Interviewer: The target is the type VI secretion protein ImpM from Sphingomonadaceae: MSGARLFGKLPAHGDFVARGLGAAERDALDAWLSGEMLAARAALGSDFEERYDRAPPWRFAGPDGAGVLVASVDGVGRRFPLYLALAGAGDDTTEQVEDLVYRAFGEGWDVDRLVAEVGTLVPAGESGASASRWWTLGGEGFMPASCEGERPEGLLAKMLSSEVNA

The starting nanobody, numbered sequentially along its chain, is: QVQLVESGGGLVQAGGSLRLSCAASRSSFYLIAMGWYRQAPGKQRELVADILMFGTTTYADSVKGRFTIARDNAKNTAYLQMNSLKPEDTAVYYCNAEFFGSYYKDLWGQGTQVTVSS

This is the structural model for those sequences.
Amino acid sequence: MSGARLFGKLPAHGDFVARGLGAAERDALDAWLSGEMLAARAALGSDFEERYDRAPPWRFAGPDGAGVLVASVDGVGRRFPLYLALAGAGDDTTEQVEDLVYRAFGEGWDVDRLVAEVGTLVPAGESGASASRWWTLGGEGFMPASCEGERPEGLLAKMLSSEVNA
Amino acid sequence: QVQLVESGGGLVQAGGSLRLSCAASRSSFYLIAMGWYRQAPGKQRELVADILMFGTTTYADSVKGRFTIARDNAKNTAYLQMNSLKPEDTAVYYCNAEFFGSYYKDLWGQGTQVTVSS
Repeated sequence: MSGARLFGKLPAHGDFVARGLGAAERDALDAWLSGEMLAARAALGSDFEERYDRAPPWRFAGPDGAGVLVASVDGVGRRFPLYLALAGAGDDTTEQVEDLVYRAFGEGWDVDRLVAEVGTLVPAGESGASASRWWTLGGEGFMPASCEGERPEGLLAKMLSSEVNA
Repeated sequence: QVQLVESGGGLVQAGGSLRLSCAASRSSFYLIAMGWYRQAPGKQRELVADILMFGTTTYADSVKGRFTIARDNAKNTAYLQMNSLKPEDTAVYYCNAEFFGSYYKDLWGQGTQVTVSS
């Protein structure tokens, strides 16, 4: 049984993909991320697509594992993030998960290959925290940021709106 | 260590064409964006074109319709086809690549000279 939990879009697929999730969790992720996309589009207007396409990843770690949220697209170019968590993982593992996601984008992996590769990672440690923490290292044009919560509101808009130097 | 290797520059008459290429020597991280900037003597470096991981392109107004950028993600290589070249396109063209991994950063090539004679 894989500890990977995945929802969102991946370029190798023409529609949403999901793995390792029960229906309630999948629906909760869909509602949260759909709301995040809607809010970010509203906040950024015509700037949304350019900012989204350059967005750095978010990493997270919490009591049930660790993973990433990455800007993605489907096989026809429709934008929606990819959420990928590894059960039992701590924050050390988020870099490795992130690297595998970007390899999947560049090498055209399907979702089952991505899940299999993530499944080869050895989860490390336990989190004692009662809530997930999220962070992004930022990048050129994107400030570092952090927040807390299982599914934080405004996470995507916060990142995409962060770059305005005085 | 990832390095960018540029090629394809040179001397060409106005109205001619050149094709630049830029290859990342290897990648332990995926390239989010690749593109070219140019710098003419006495001027600031300016964006010419870039292409993002999922295929979105941006062009400077001065080159739209004449230049085309493309990338081959499997080879970590970008190409700039430059048609209908003008003397004002004369510059050093620098490849740039952005990527993620343990930390965000970007890389610059050494530059390749493009000279367009009238």

Where does it sit?

Designer: Against target helices carrying D53, R54 and the stretch from E95 to E107, plus neighbouring strands and loops. All structures here are computed, so every binding effect is a prediction rather than a measurement.

Interviewer: Would F29->Y and I32->Y in CDR1, with M53->I in CDR2, strengthen the grip?

Designer: No, the predicted grip weakens. Binder Y29 finds no steady partner, Y32 leans on target R54, and I53 keeps target F105 but loses Y102. The salt bridge from binder E98 to target R54 also disappears. Perhaps Y32 crowds it, but the replacements cannot be judged separately.

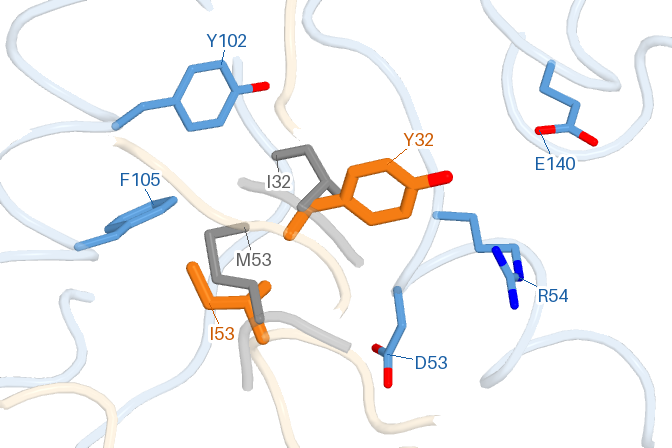
M53->I and I32->Y near target D53, R54, Y102 and F105, with old side chains gray, new ones orange and target residues blue. The close-ups each come from a single predicted structure, whose polar contacts are dashed; a bond that most other predictions lack is treated as absent in the text.

Interviewer: With Y30->R in CDR1, plus F100->T and S102->K in CDR3, is binding weaker or stronger?

Designer: Stronger in the model, making this the incumbent. Binder Y30 lay against target Y102 and G106; R30 keeps Y102 and forms salt bridges with target E98 and D99. Binder K102 turns a hydrogen bond to target E95 into a salt bridge, while the smaller T100 gives up target A55 through P57. Matching the acidic helix plausibly helps, though credit is shared.

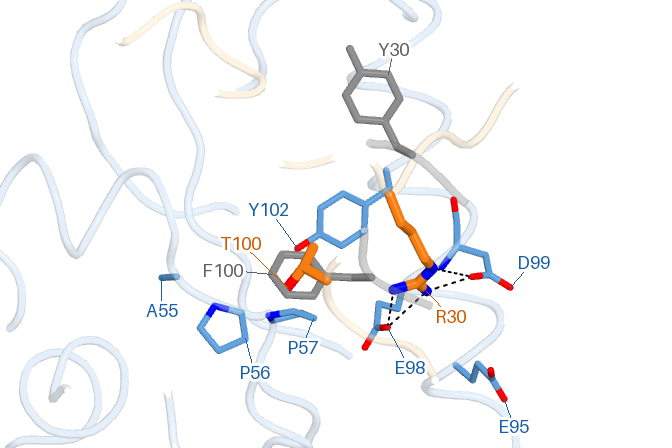
F100->T and Y30->R near target P56, P57, E98, D99 and Y102.

Interviewer: Does K102->H in CDR3 favour binding or disfavour it?

Designer: Neither, the prediction suggests. Histidine still touches target E95, with a hydrogen bond replacing the salt bridge, so a full charge seems dispensable here. The incumbent keeps lysine.

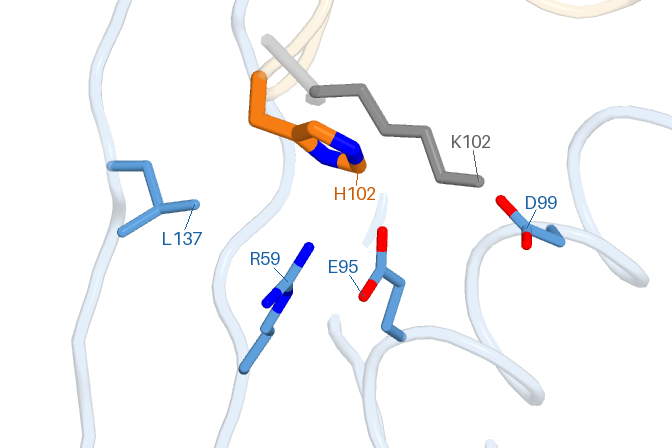
K102->H near target E95, D99 and L137.

Interviewer: Would T56->E in CDR2, with Y103->K and D106->N in CDR3, tighten the hold?

Designer: No, predicted binding is far weaker. Binder T56 hydrogen-bonded to target D53; glutamate puts a like charge there, although it pairs with target R79. Binder position 103 has no steady partner either way, and N106 swaps repulsion from target E140 for a hydrogen bond. Binder F29 also leaves the helix. Repulsion from D53 is a suspect, but untested alone.

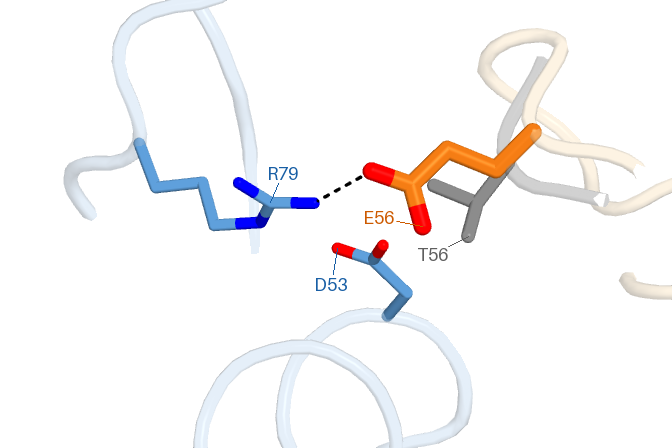
T56->E near target D53 and R79.

Interviewer: Would the CDR1 variant R30->I bind weaker than the incumbent, or stronger?

Designer: Weaker, by prediction. Isoleucine rests against target Y102 and R103 but cannot form the salt bridges to target E98 and D99, and binder F29 loses its packing on Y102 and R103. Hydrophobic contact seems a poor substitute for charge here.

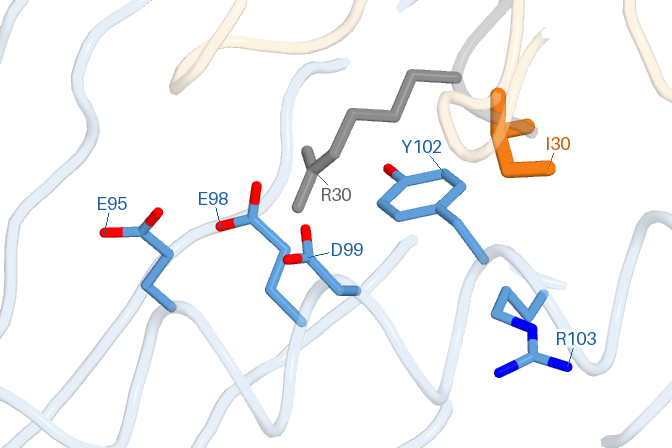
R30->I near target E98, D99, Y102 and R103.

Interviewer: Does K102->R in CDR3 help or hinder?

Designer: Neither, as modelled. Arginine preserves the salt bridge to target E95, and its larger head brings no evident benefit. Lysine stays.

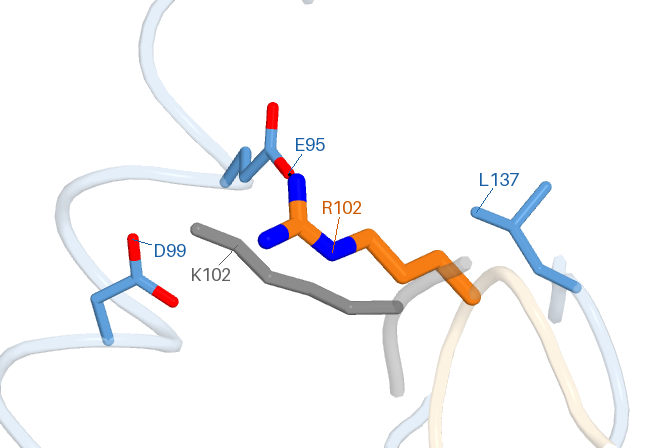
K102->R near target E95, D99 and L137.

Interviewer: Would R30->K in CDR1 strengthen binding?

Designer: No, predicted binding stays roughly where it was. Lysine reproduces both salt bridges, to target E98 and D99, and still lies against target Y102. Either long, positive side chain apparently serves, and the incumbent retains arginine.

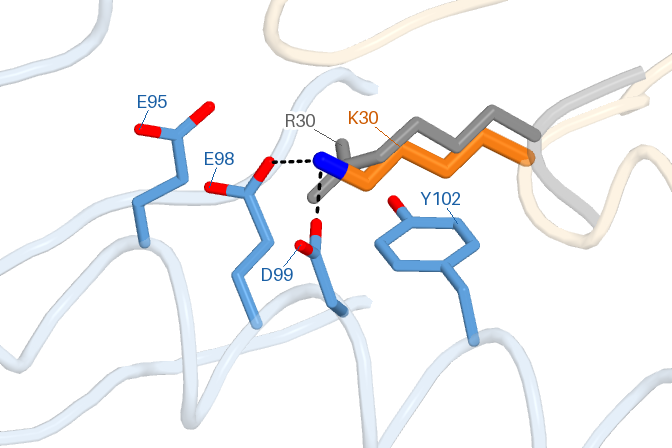
R30->K near target E98, D99 and Y102.

Interviewer: Is the CDR2 variant F54->L weaker or stronger?

Designer: Weaker, the model says. Leucine touches the same target residues, P11, S72, V73 and F105, so its partners alone don't explain the loss. It may fill the space less well than a flat ring. Elsewhere, some packing slips, including binder R30 against target Y102.

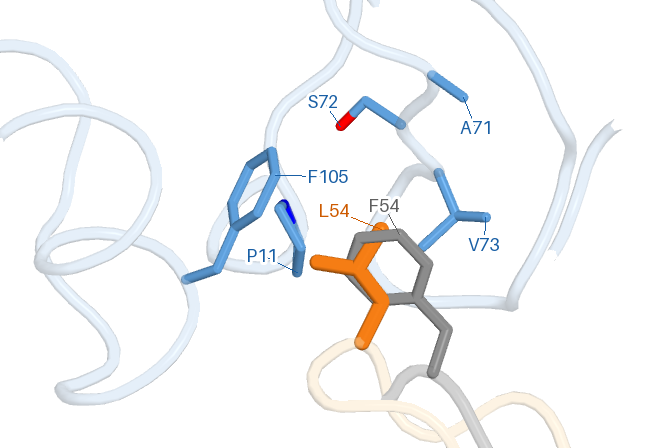
F54->L near target P11, S72, V73 and F105.

Interviewer: Do F54->I in CDR2, with T100->Y and D106->N in CDR3, favour binding or disfavour it?

Designer: They strongly disfavour it in the prediction. Previously, binder F54 sat against target V73 and F105, T100 touched target Y102, and D106 lay near target E140. The variant has no reliable placement on the target, so I cannot describe new contacts or single out a cause.

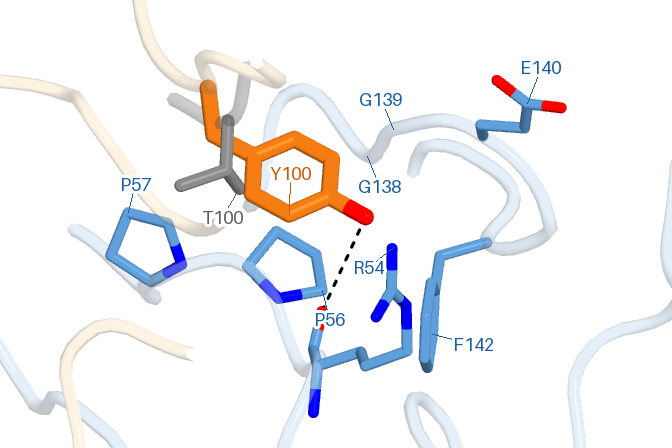
T100->Y near target R54, P56, P57 and E140.

Interviewer: Would R30->S in CDR1 improve the grip?

Designer: No, it is expected to weaken it. Serine only grazes target Y102 and loses the salt bridges to target E98 and D99. Together with the isoleucine result, that suggests polarity or bulk alone is insufficient.

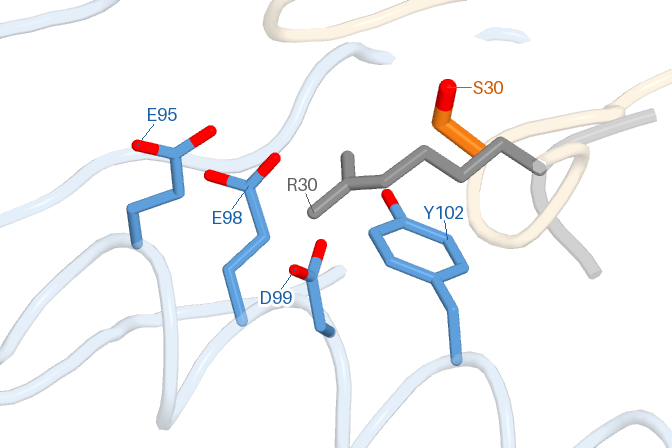
R30->S near target E98, D99 and Y102.

Interviewer: Would F54->W in CDR2 bind weaker or stronger?

Designer: Probably neither; the predictions are roughly equal. Tryptophan keeps phenylalanine's partners, reaches target Y52 and D53, and hydrogen-bonds to the backbone of target A71. A larger aromatic evidently fits, but extra contacts need not mean extra affinity. Phenylalanine stays.

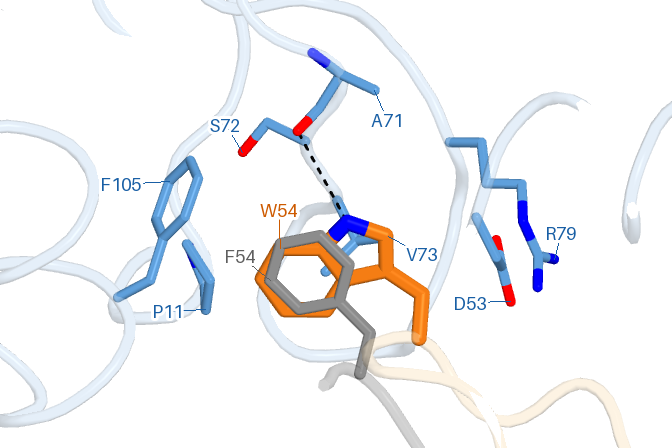
F54->W near target D53, A71, V73 and F105.

Interviewer: Does F29->Y alone, in CDR1, favour binding or disfavour it?

Designer: It favours predicted binding and joins the incumbent. The ring still lies against target Y102, R103 and E107, now touches G106 too, and its hydroxyl can supply the new hydrogen bond to E107. In the first trial this position had no steady partner. It reached the helix with the second trial's replacements, which probably gives the hydroxyl its opportunity.

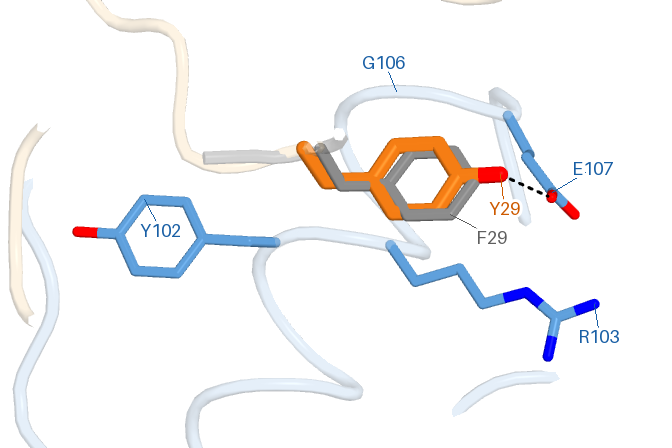
F29->Y near target Y102, R103, G106 and E107.

Interviewer: Would E98->T in the binder's CDR3 strengthen its hold?

Designer: No, modelled binding changes little. Threonine loses the salt bridge to target R54 and scarcely reaches target E140. Separating two acids may offset the lost bridge. The incumbent keeps glutamate.

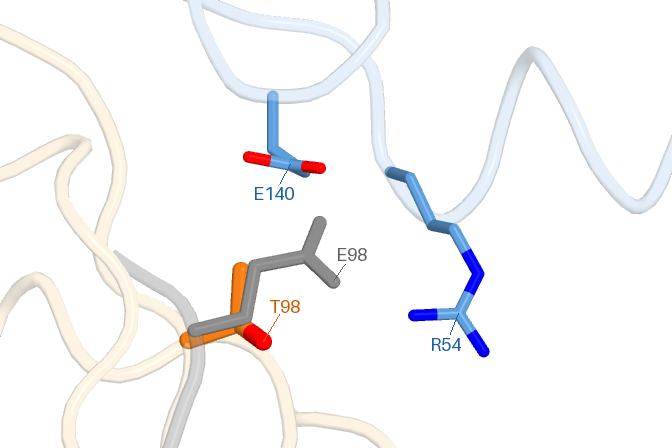
E98->T near target R54 and E140.

Interviewer: Is the CDR3 variant Y104->F weaker or stronger?

Designer: About equal, by prediction. Tyrosine touched target G139, whereas phenylalanine has no lasting contact, suggesting that this position contributes little. Tyrosine remains.

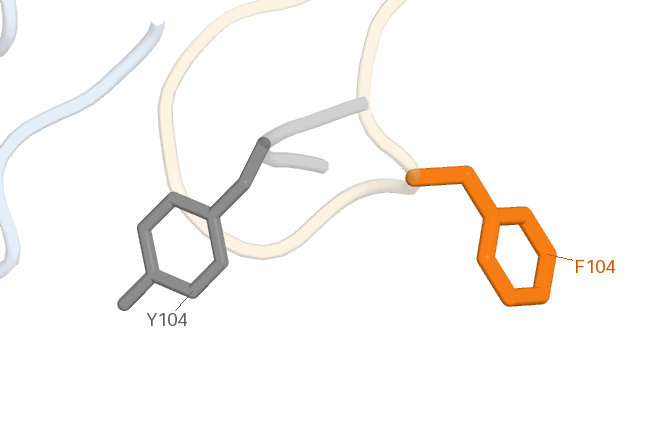
Y104->F, with the old binder laid onto the new pose and no target residue close enough to draw.

Interviewer: Does L52->T in CDR2 help binding or hurt it?

Designer: It helps in the model, giving a new incumbent. Leucine lay against target D53 and R54; threonine gives up R54 but hydrogen-bonds to D53. Binder F54 shifts from target P11 and F105 toward Y52, D53 and A71, while binder M53 loses target Y102. A small hydroxyl side chain plausibly suits the aspartate better, though the repacking may also contribute.

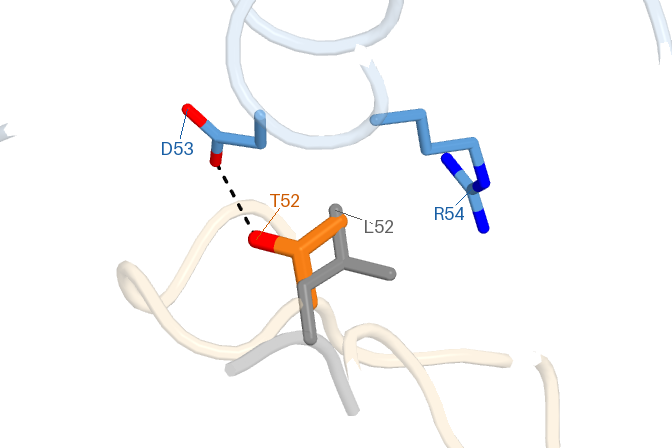
L52->T near target D53 and R54.

Interviewer: Would A33->I in CDR1 strengthen the grip?

Designer: No, it weakens the predicted grip sharply. Alanine only brushed target R54, and isoleucine presses against it. Binder F54 loses its backbone hydrogen bond to target R79, and binder T56 loses target E49. The added bulk may push CDR2 out of position.

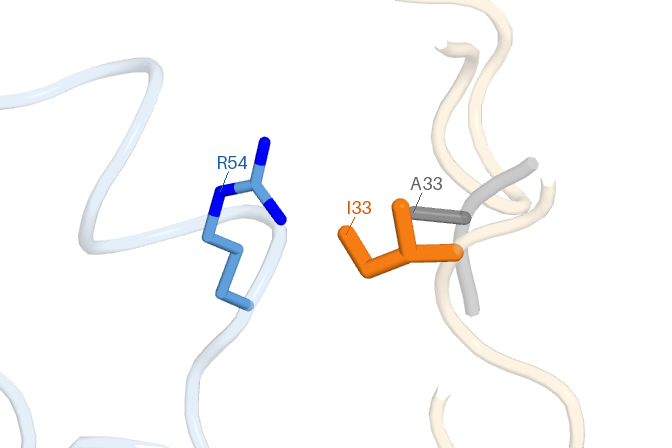
A33->I near target R54.

Interviewer: Which design comes out best overall?

Designer: The one carrying F29->Y, Y30->R, L52->T, F100->T and S102->K. It is predicted to bind far better than the start, with a confidently modelled interface: QVQLVESGGGLVQAGGSLRLSCAASRSSYRLIAMGWYRQAPGKQRELVADITMFGTTTYADSVKGRFTIARDNAKNTAYLQMNSLKPEDTAVYYCNAEFTGKYYKDLWGQGTQVTVSS

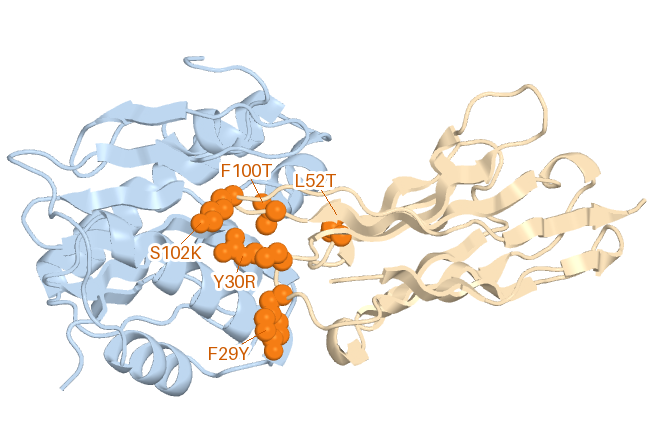
The final complex, with the target pale blue, the binder pale orange and side chains that differ from the start as orange spheres.

Interviewer: What does this target want from a binder?

Designer: Along the helix from E95 to E107, the predictions favour arginine or lysine at binder position 30, facing target E98 and D99, and tyrosine at binder position 29, reaching target E107. Lysine, arginine or histidine serves at binder position 102, beside target E95.

Around target D53, they favour threonine at binder position 52 and an aromatic, phenylalanine or tryptophan, at 54. The best design also keeps binder T56 hydrogen-bonded to target D53 and R79, D50 paired with target R54, and M53 against target F105, though none is tested alone. Binder positions 98 and 104 tolerate the replacements tried.

The predictions argue against uncharged replacements for binder R30, leucine at 54, added bulk at 33 and, less certainly, an acid at 56. They appear to reward side chains that match their neighbours in charge and size more than those that simply add contact.